# Designing a nanobody against a PadR family regulator

The target was a putative PadR family transcriptional regulator from Bacillota, possibly a single domain of the full protein.

Target sequence: MVEGEMLKGVLKILVLKLISNEDLYGYALVKKLTQQSDGLVTIKEGTLYPILHSFEQSKDVSSYWQESETGRKRKYYQITEQGKETLKELITKWRQLETATNNVLGG

Starting nanobody, numbered sequentially rather than by an antibody scheme: QVQLVESGGGLVQPGRSLRLSCAASGYIEVIDEMAWYRQAPGKQRELVASIFFEGDTDYADSVKGRFTISRDNGKNTVYLQMNSLKPEDTAVYYCNVNDDEYWGQGTQVTVSS

Co-folded model of the target and the binder:
Amino acid sequence: MVEGEMLKGVLKILVLKLISNEDLYGYALVKKLTQQSDGLVTIKEGTLYPILHSFEQSKDVSSYWQESETGRKRKYYQITEQGKETLKELITKWRQLETATNNVLGG
Amino acid sequence: QVQLVESGGGLVQPGRSLRLSCAASGYIEVIDEMAWYRQAPGKQRELVASIFFEGDTDYADSVKGRFTISRDNGKNTVYLQMNSLKPEDTAVYYCNVNDDEYWGQGTQVTVSS
């Protein structure tokens, strides 16, 4: 499992990317992150919700409530058009970091 | 796999109060939503109240103004403060997390004069 300071810089990108593929509620987002990373990456509530809140404040993500079949409400997060542009920028910056890191490490 | 332990039930007179608690443990990556359900004999299990990690709540109409749900995120514990209890509140109370299939044994609340 990849953890700690190395991971913090990419979690925002991964969260926004997953939301860009489909509207997700928090628990489903964590499950997809863990599944798609083959268990190498996960995220806890104390990190997840500040990230989601930050994206809502910046208008990159919006949210809505939907009732489940058991009658419980779920808060879904949806990427906005602005969020799609933000995601492009974040991926570009990640690719630049990837290149720089590989150049220094010899890769 | 989540383990849920409800407590705080009992026999009380109408108009009195009880405080239920439920601790969640086990292999839990995230606890987003916690909820209380109840089931009276011969009735379907019904949602009583729910609360999200960031504090948003929802209540069944029959308990609004009388019950208060709260949670302690540091202990993965949800509480139900039940005031002004009525005989109609008599049921086994269950907690649930993330709208998942796992249930505990529940705690009996009996309101009778």

Every structure and every effect on binding described here was computed, and none was measured.

Trial 1. With F to L at position 53 and N to A at position 98, the predicted binding outlook was negative. The nanobody's F53, in CDR2, had rested against target E45 and Y49, while its N98, in CDR3, lay against target Y27. Leucine gave up an aromatic ring and alanine a polar amide. The variant could not be placed confidently on the target, so neither loss could be singled out, and the starting sequence remained the working design.

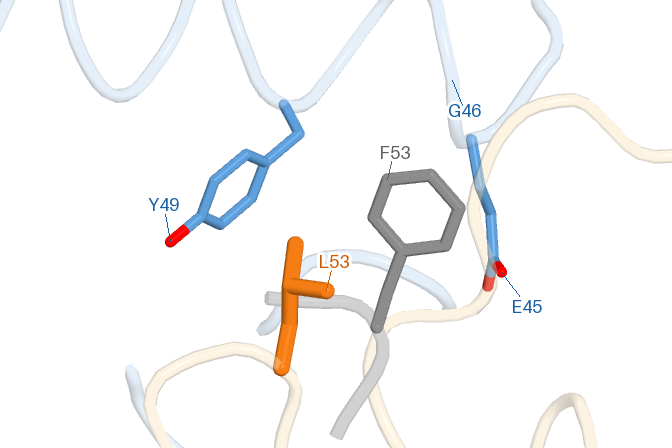
F to L at position 53 near target E45, G46 and Y49, with the old side chain in gray, the new one in orange and target residues in blue. Throughout, dashed lines are the polar contacts of just the one model drawn; the description keeps to bonds found in a majority of the models.

Trial 2. The variant with I to V at position 31 and N to D at position 98 was predicted to engage the target more weakly. In CDR1, I31 had made a backbone hydrogen bond to target E45, which valine could in principle keep. Aspartate preserved the shape of N98 but brought a charge next to target Y27. No reliable complex emerged to show which mattered, and both mutations were dropped.

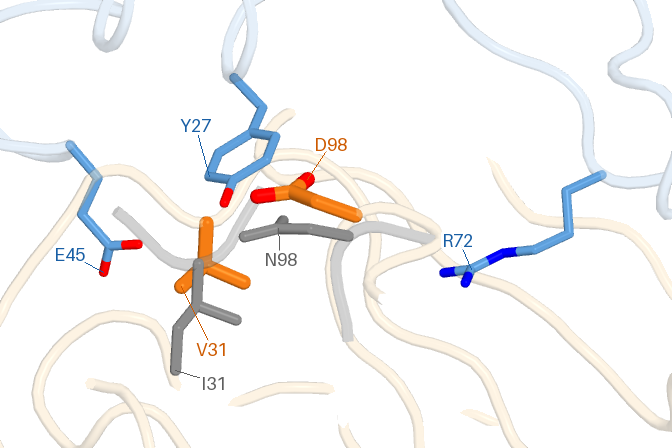
N to D at position 98 and I to V at position 31, with target Y27, E45 and R72.

Trial 3. Combining F to Y at position 53 with D to E at position 100 outperformed the working design in predicted binding. Y53 kept the packing against target E45 and Y49. In CDR3, D100 had only grazed target Y27, whereas E100 packed against it, hydrogen-bonded to it and formed a salt bridge with target K31. Glutamate's extra carbon plausibly brought the charge within reach of that helix, although the mutations were not tested separately. Both entered the working design.

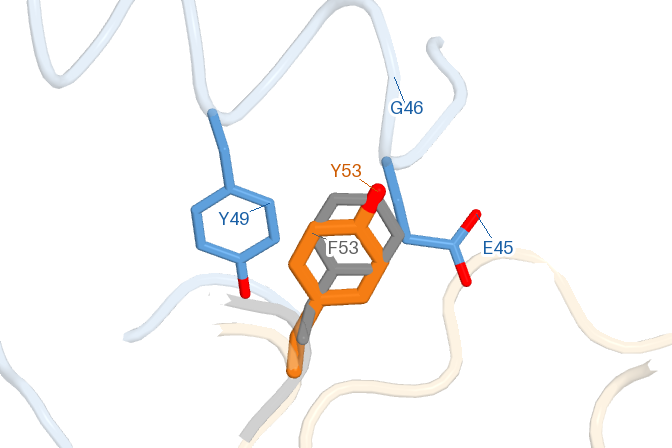
F to Y at position 53, with target E45, G46 and Y49.

Trial 4. When S to R at position 50 and D to T at position 99 were applied, modelled binding weakened sharply. The nanobody's D99 had hydrogen-bonded to target T70 and formed salt bridges with target R72 and R74, which neutral threonine could not replace. Its S50 had sat at the very edge of target R72, so arginine there may have added crowding and repulsion. The variant had no dependable pose and was discarded.

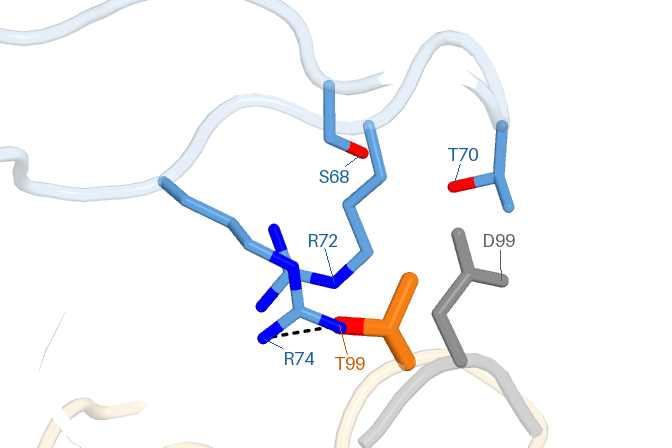
D to T at position 99, with target S68, T70, R72 and R74.

Trial 5. A to V at position 35, together with Y to T at position 53, was expected to weaken binding. V35 packed against target R72 as alanine had. T53 still touched target Y49 and traded packing on target E45 for a hydrogen bond. Elsewhere, nanobody V30 reached target Y49, and nanobody D58 and R71 gained salt bridges to target K73 and E45, respectively, while nanobody D56 left target W65. The new polar contacts may not have made up for the lost ring, and the working design stayed unchanged.

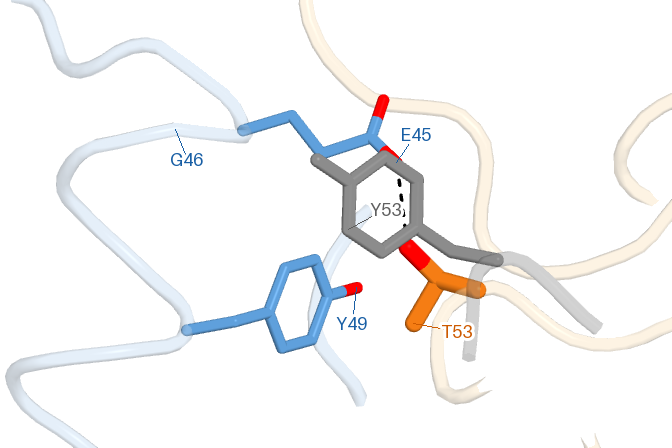
Y to T at position 53, with target E45, G46 and Y49.

Trial 6. For D to E at position 58 and N to W at position 96, the computed outlook was strongly negative. D58, in CDR2, had only brushed target K73, and glutamate kept its charge. N96, in CDR3, had hydrogen-bonded to target R72. A bulky tryptophan might have blocked the space that arginine occupied, but with no trustworthy pose this remained a guess. Neither mutation was kept.

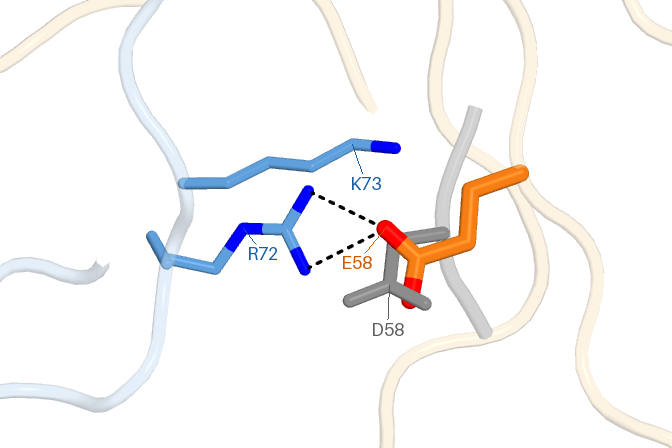
D to E at position 58, with target R72 and K73.

Trial 7. With S to N at position 50 and N to A at position 98, predicted engagement faded. N50 made only glancing contact with target R72 and K73, and A98 still packed against target Y27. The surroundings shifted more. Nanobody D32 gained a backbone hydrogen bond to target E45, and nanobody D99 exchanged its hydrogen bond to target T70 for one to Y25 while settling against Y27. Target R72 lost its packing with nanobody A35 and its hydrogen bond with nanobody Y37. That looser hold on the arginine may explain the decline, and the pair was set aside.

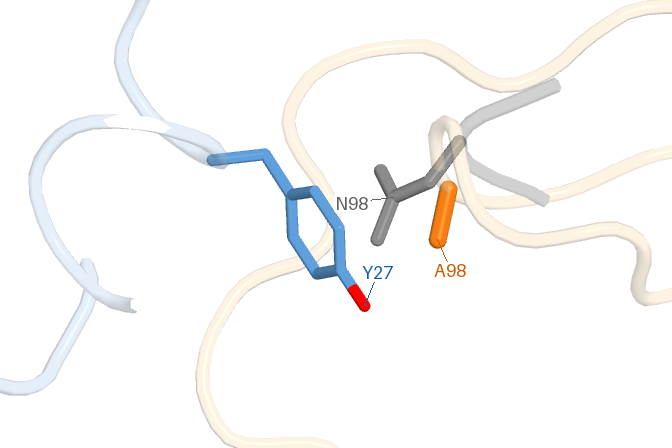
N to A at position 98, with target Y27.

Trial 8. The variant carrying D to L at position 56 and N to D at position 98 fell far short of the working design in predicted binding. In CDR2, D56 had packed against target W65, seemingly a reasonable neighbor for leucine. Yet no convincing complex formed. Aspartate at 98 had now accompanied this result twice, hinting that a charge beside target Y27 was unwelcome, though it was never tried alone. Both mutations were left behind.

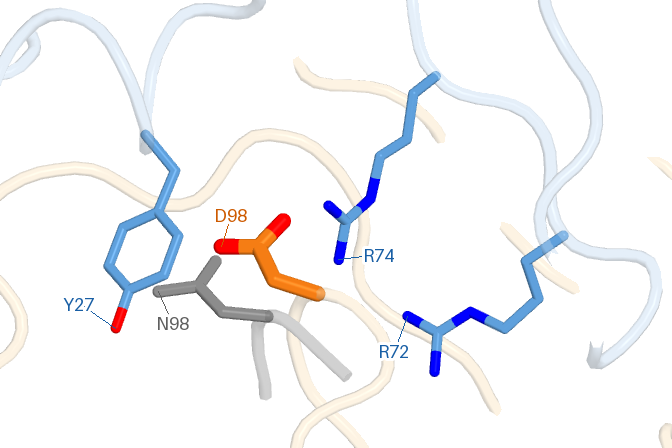
N to D at position 98, with target Y27, R72 and R74.

Trial 9. Once E to W at position 33 and E to L at position 54 were introduced, computed binding dropped steeply. E33, in CDR1, had formed a salt bridge with target R72. E54, in CDR2, had packed against target Y49 and H53 and hydrogen-bonded to the histidine. Both replacements removed polar partners, and tryptophan may also have been too large to sit beside R72. The variant's position on the target was uncertain, and it went no further.

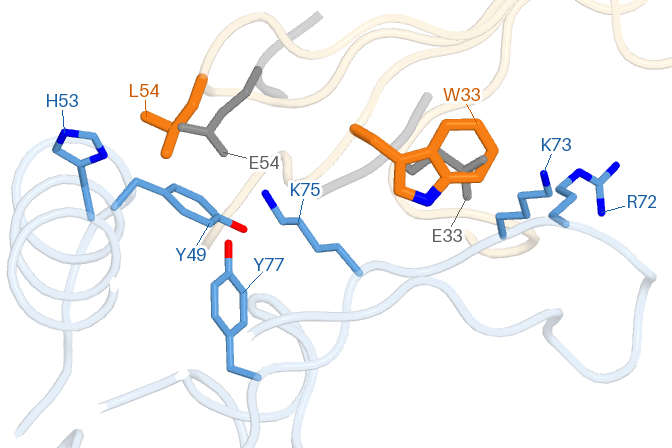
E to W at position 33 and E to L at position 54, with target Y49, H53, R72, K73, K75 and Y77.

Trial 10. V to E at position 30, paired with D to K at position 99, was expected to weaken binding greatly. The nanobody's V30 had packed against the target's own V30 and E45, so glutamate put a negative charge near both a hydrophobic side chain and another acid. Lysine at 99 put a positive charge where target R72 and R74 had met a negative one. Either mismatch could explain the lack of a credible pose, and neither mutation was retained.

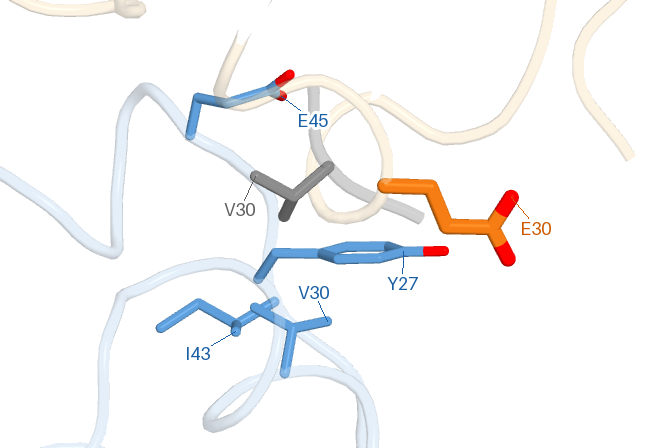
V to E at position 30, with the variant laid onto the earlier design's pose near target Y27, V30, I43 and E45.

Trial 11. The predicted outlook for Y to I at position 53 and N to F at position 98 was much poorer. Isoleucine replaced the flat ring against target E45 and Y49 with a branched side chain. Phenylalanine might have stacked on target Y27, but it also needed much more room than asparagine. The modelling settled on no clear arrangement that could separate these effects, and the working design stood.

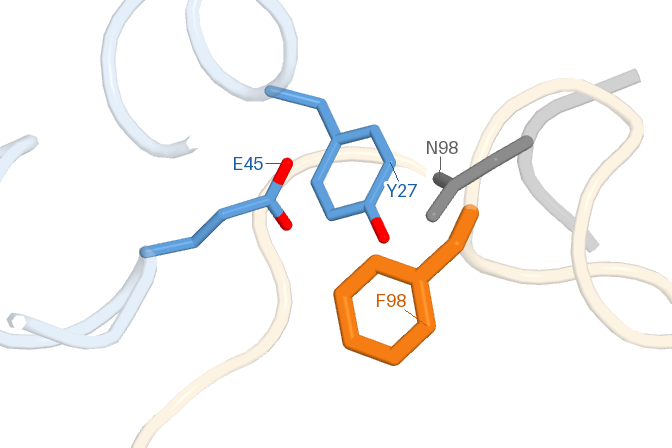
N to F at position 98, with target Y27 and E45.

Trial 12. With E to D at position 29 and N to R at position 98, engagement was predicted to fall off heavily. E29, in CDR1, had packed against target V30, and aspartate offered less hydrocarbon for that contact. Arginine brought a long, positive side chain to the spot beside target Y27, on a surface already rich in basic residues. Both were plausible liabilities, but the complex was too uncertain to confirm either. The pair was dropped.

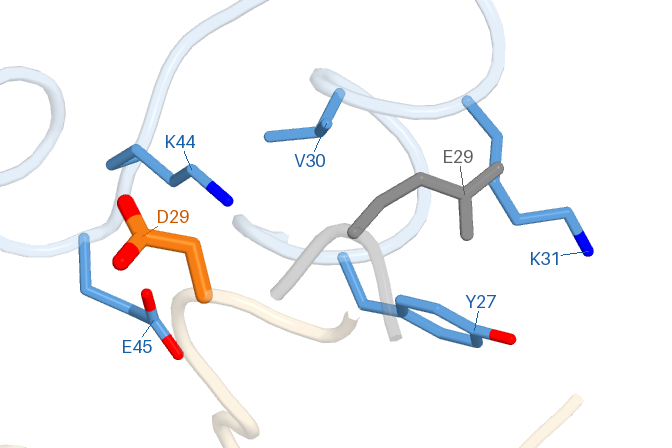
E to D at position 29, with the variant laid onto the earlier design's pose near target Y27, V30, K31, K44 and E45.

Trial 13. The combination of E to L at position 29 and Y to M at position 53 underperformed the working design in modelled binding. L29 kept the contact with target V30 and spread onto Y27 and K31, while M53 still packed against target E45 and Y49. The contacts alone did not explain the decline, though flexible methionine may have been a poorer fit than a rigid ring. This variant was not adopted.

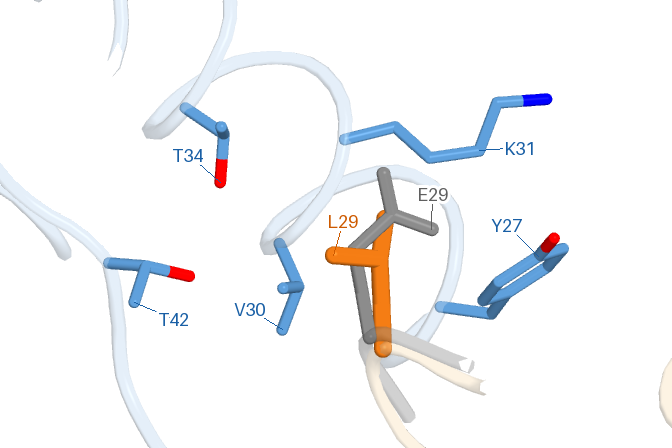
E to L at position 29, with target Y27, V30, K31, T34 and T42.

Trial 14. When E to D at position 29 was applied with Y to K at position 53, predicted binding weakened drastically. Aspartate again shortened the side chain facing target V30. Lysine could in principle have paired with target E45, but it offered no ring to lie against target Y49. No well-defined pose was found, and the working design was kept.

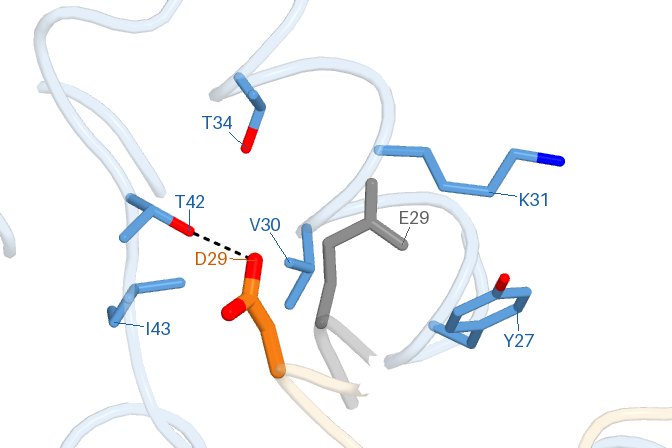
E to D at position 29, with target Y27, V30, K31, T34, T42 and I43.

Trial 15. S to N at position 50 and Y to L at position 53 were together expected to weaken binding by a wide margin. Asparagine added bulk near target R72, and leucine removed the ring from target E45 and Y49. N50 had allowed a defined complex in trial 7, whereas L53 lacked one both here and in trial 1. That cast more suspicion on leucine without isolating it. Neither was carried forward.

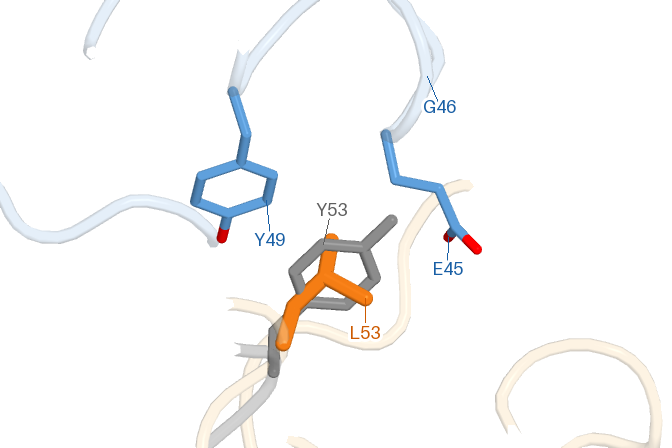
Y to L at position 53, with target E45, G46 and Y49.

Trial 16. For E to I at position 29 and Y to E at position 53, the modelled outlook was decidedly worse. Isoleucine seemed a reasonable chemical match for target V30, but glutamate replaced tyrosine right beside the like-charged target E45. Repulsion could have contributed, although the variant could not be positioned with any assurance and revealed little about isoleucine itself. Both mutations were discarded.

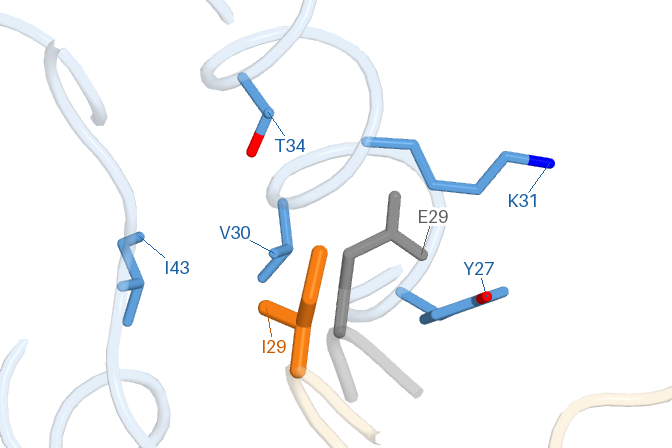
E to I at position 29, with target Y27, V30, K31, T34 and I43.

Trial 17. With Y to D at position 53 and D to P at position 58, computed engagement fell dramatically. Once more an acid replaced the ring beside target E45 and Y49. Proline removed the negative charge near target K73 and may have distorted the CDR2 backbone. There was no reliable structure to inspect, and the working design did not change.

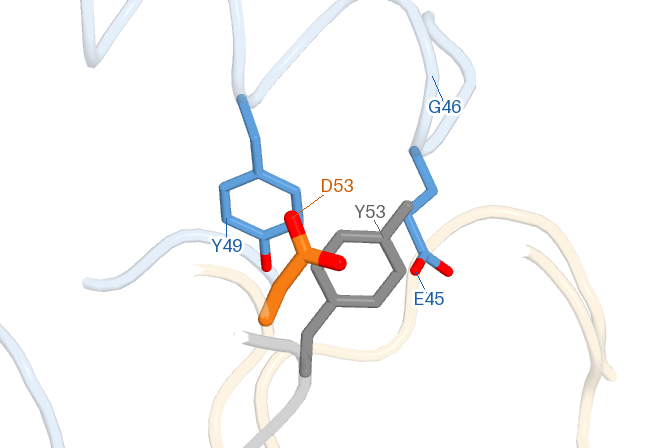
Y to D at position 53, with target E45, G46 and Y49.

Trial 18. The variant with E to L at position 29 and E to S at position 33 far outperformed the working design in predicted binding. L29 packed against target V30 and K31, a suitable setting for leucine given lysine's hydrocarbon stem. S33 replaced the salt bridge to target R72 with a hydrogen bond. Nanobody V30 also reached target Y27, nanobody F52 met target R74, and nanobody D58 formed a salt bridge with target K73. The smaller serine may have let the surfaces settle together. L29 had also appeared in trial 13, with methionine at 53, so the gain could not be assigned to either mutation alone. Both were kept.

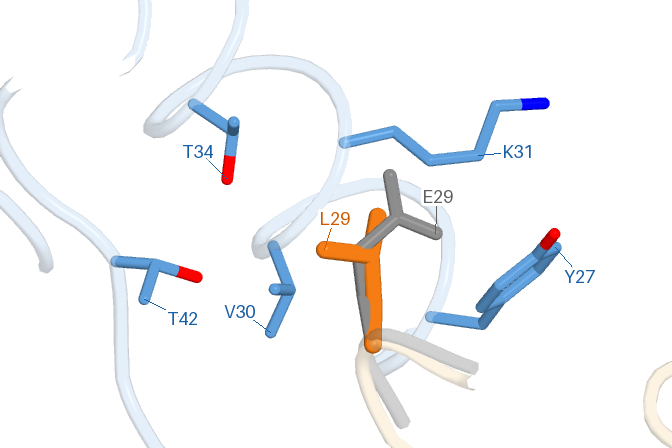
E to L at position 29, with target Y27, V30, K31, T34 and T42.

The design from trial 18 was the best overall, carrying L29, S33, Y53 and E100. Its predicted binding was far better than the starting nanobody's, though the modelled interface was only moderately confident.

Final sequence: QVQLVESGGGLVQPGRSLRLSCAASGYILVIDSMAWYRQAPGKQRELVASIFYEGDTDYADSVKGRFTISRDNGKNTVYLQMNSLKPEDTAVYYCNVNDEEYWGQGTQVTVSS

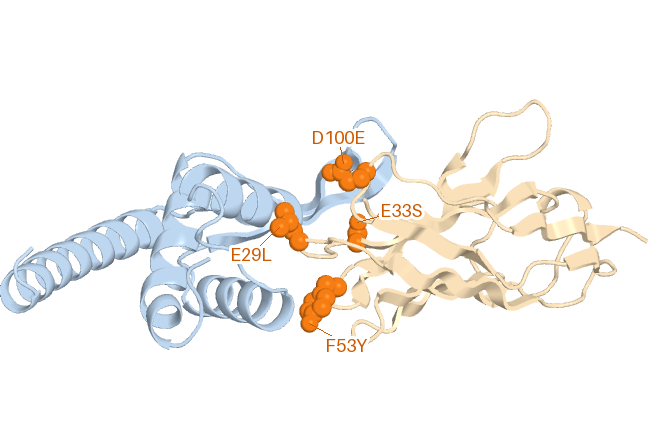
The final complex, with the target in pale blue, the nanobody in pale orange and the side chains that differ from the start as orange spheres.

The predictions favored a binder that surrounded target R72 and met the nearby positive charges with acids. Nanobody S33, Y37 and N96 hydrogen-bonded to that arginine, with A35 and L47 packed around it. Nanobody D99 paired with target R72 and R74 and D58 with target K73, while nanobody F52 and D56 covered target W65. Variants that removed the acid at 99, or put large side chains at 33, 50 or 96, were all predicted to bind much more weakly.

On the target's helices, the predictions favored hydrophobic side chains at nanobody positions 29 and 30 against target V30, and a glutamate at 100 long enough to reach target Y27 and K31. Around target E45 and Y49, they favored an aromatic ring at 53, supported by hydrogen bonds from the backbone of nanobody I31 and from D32. Every nonaromatic replacement at 53 came with weaker predicted binding, as did every replacement of the compact, neutral N98. Because all mutations came in pairs, these preferences remained inferences, but they pointed toward keeping the ring at 53, avoiding acids next to target E45, and keeping bulk and positive charge away from target R72.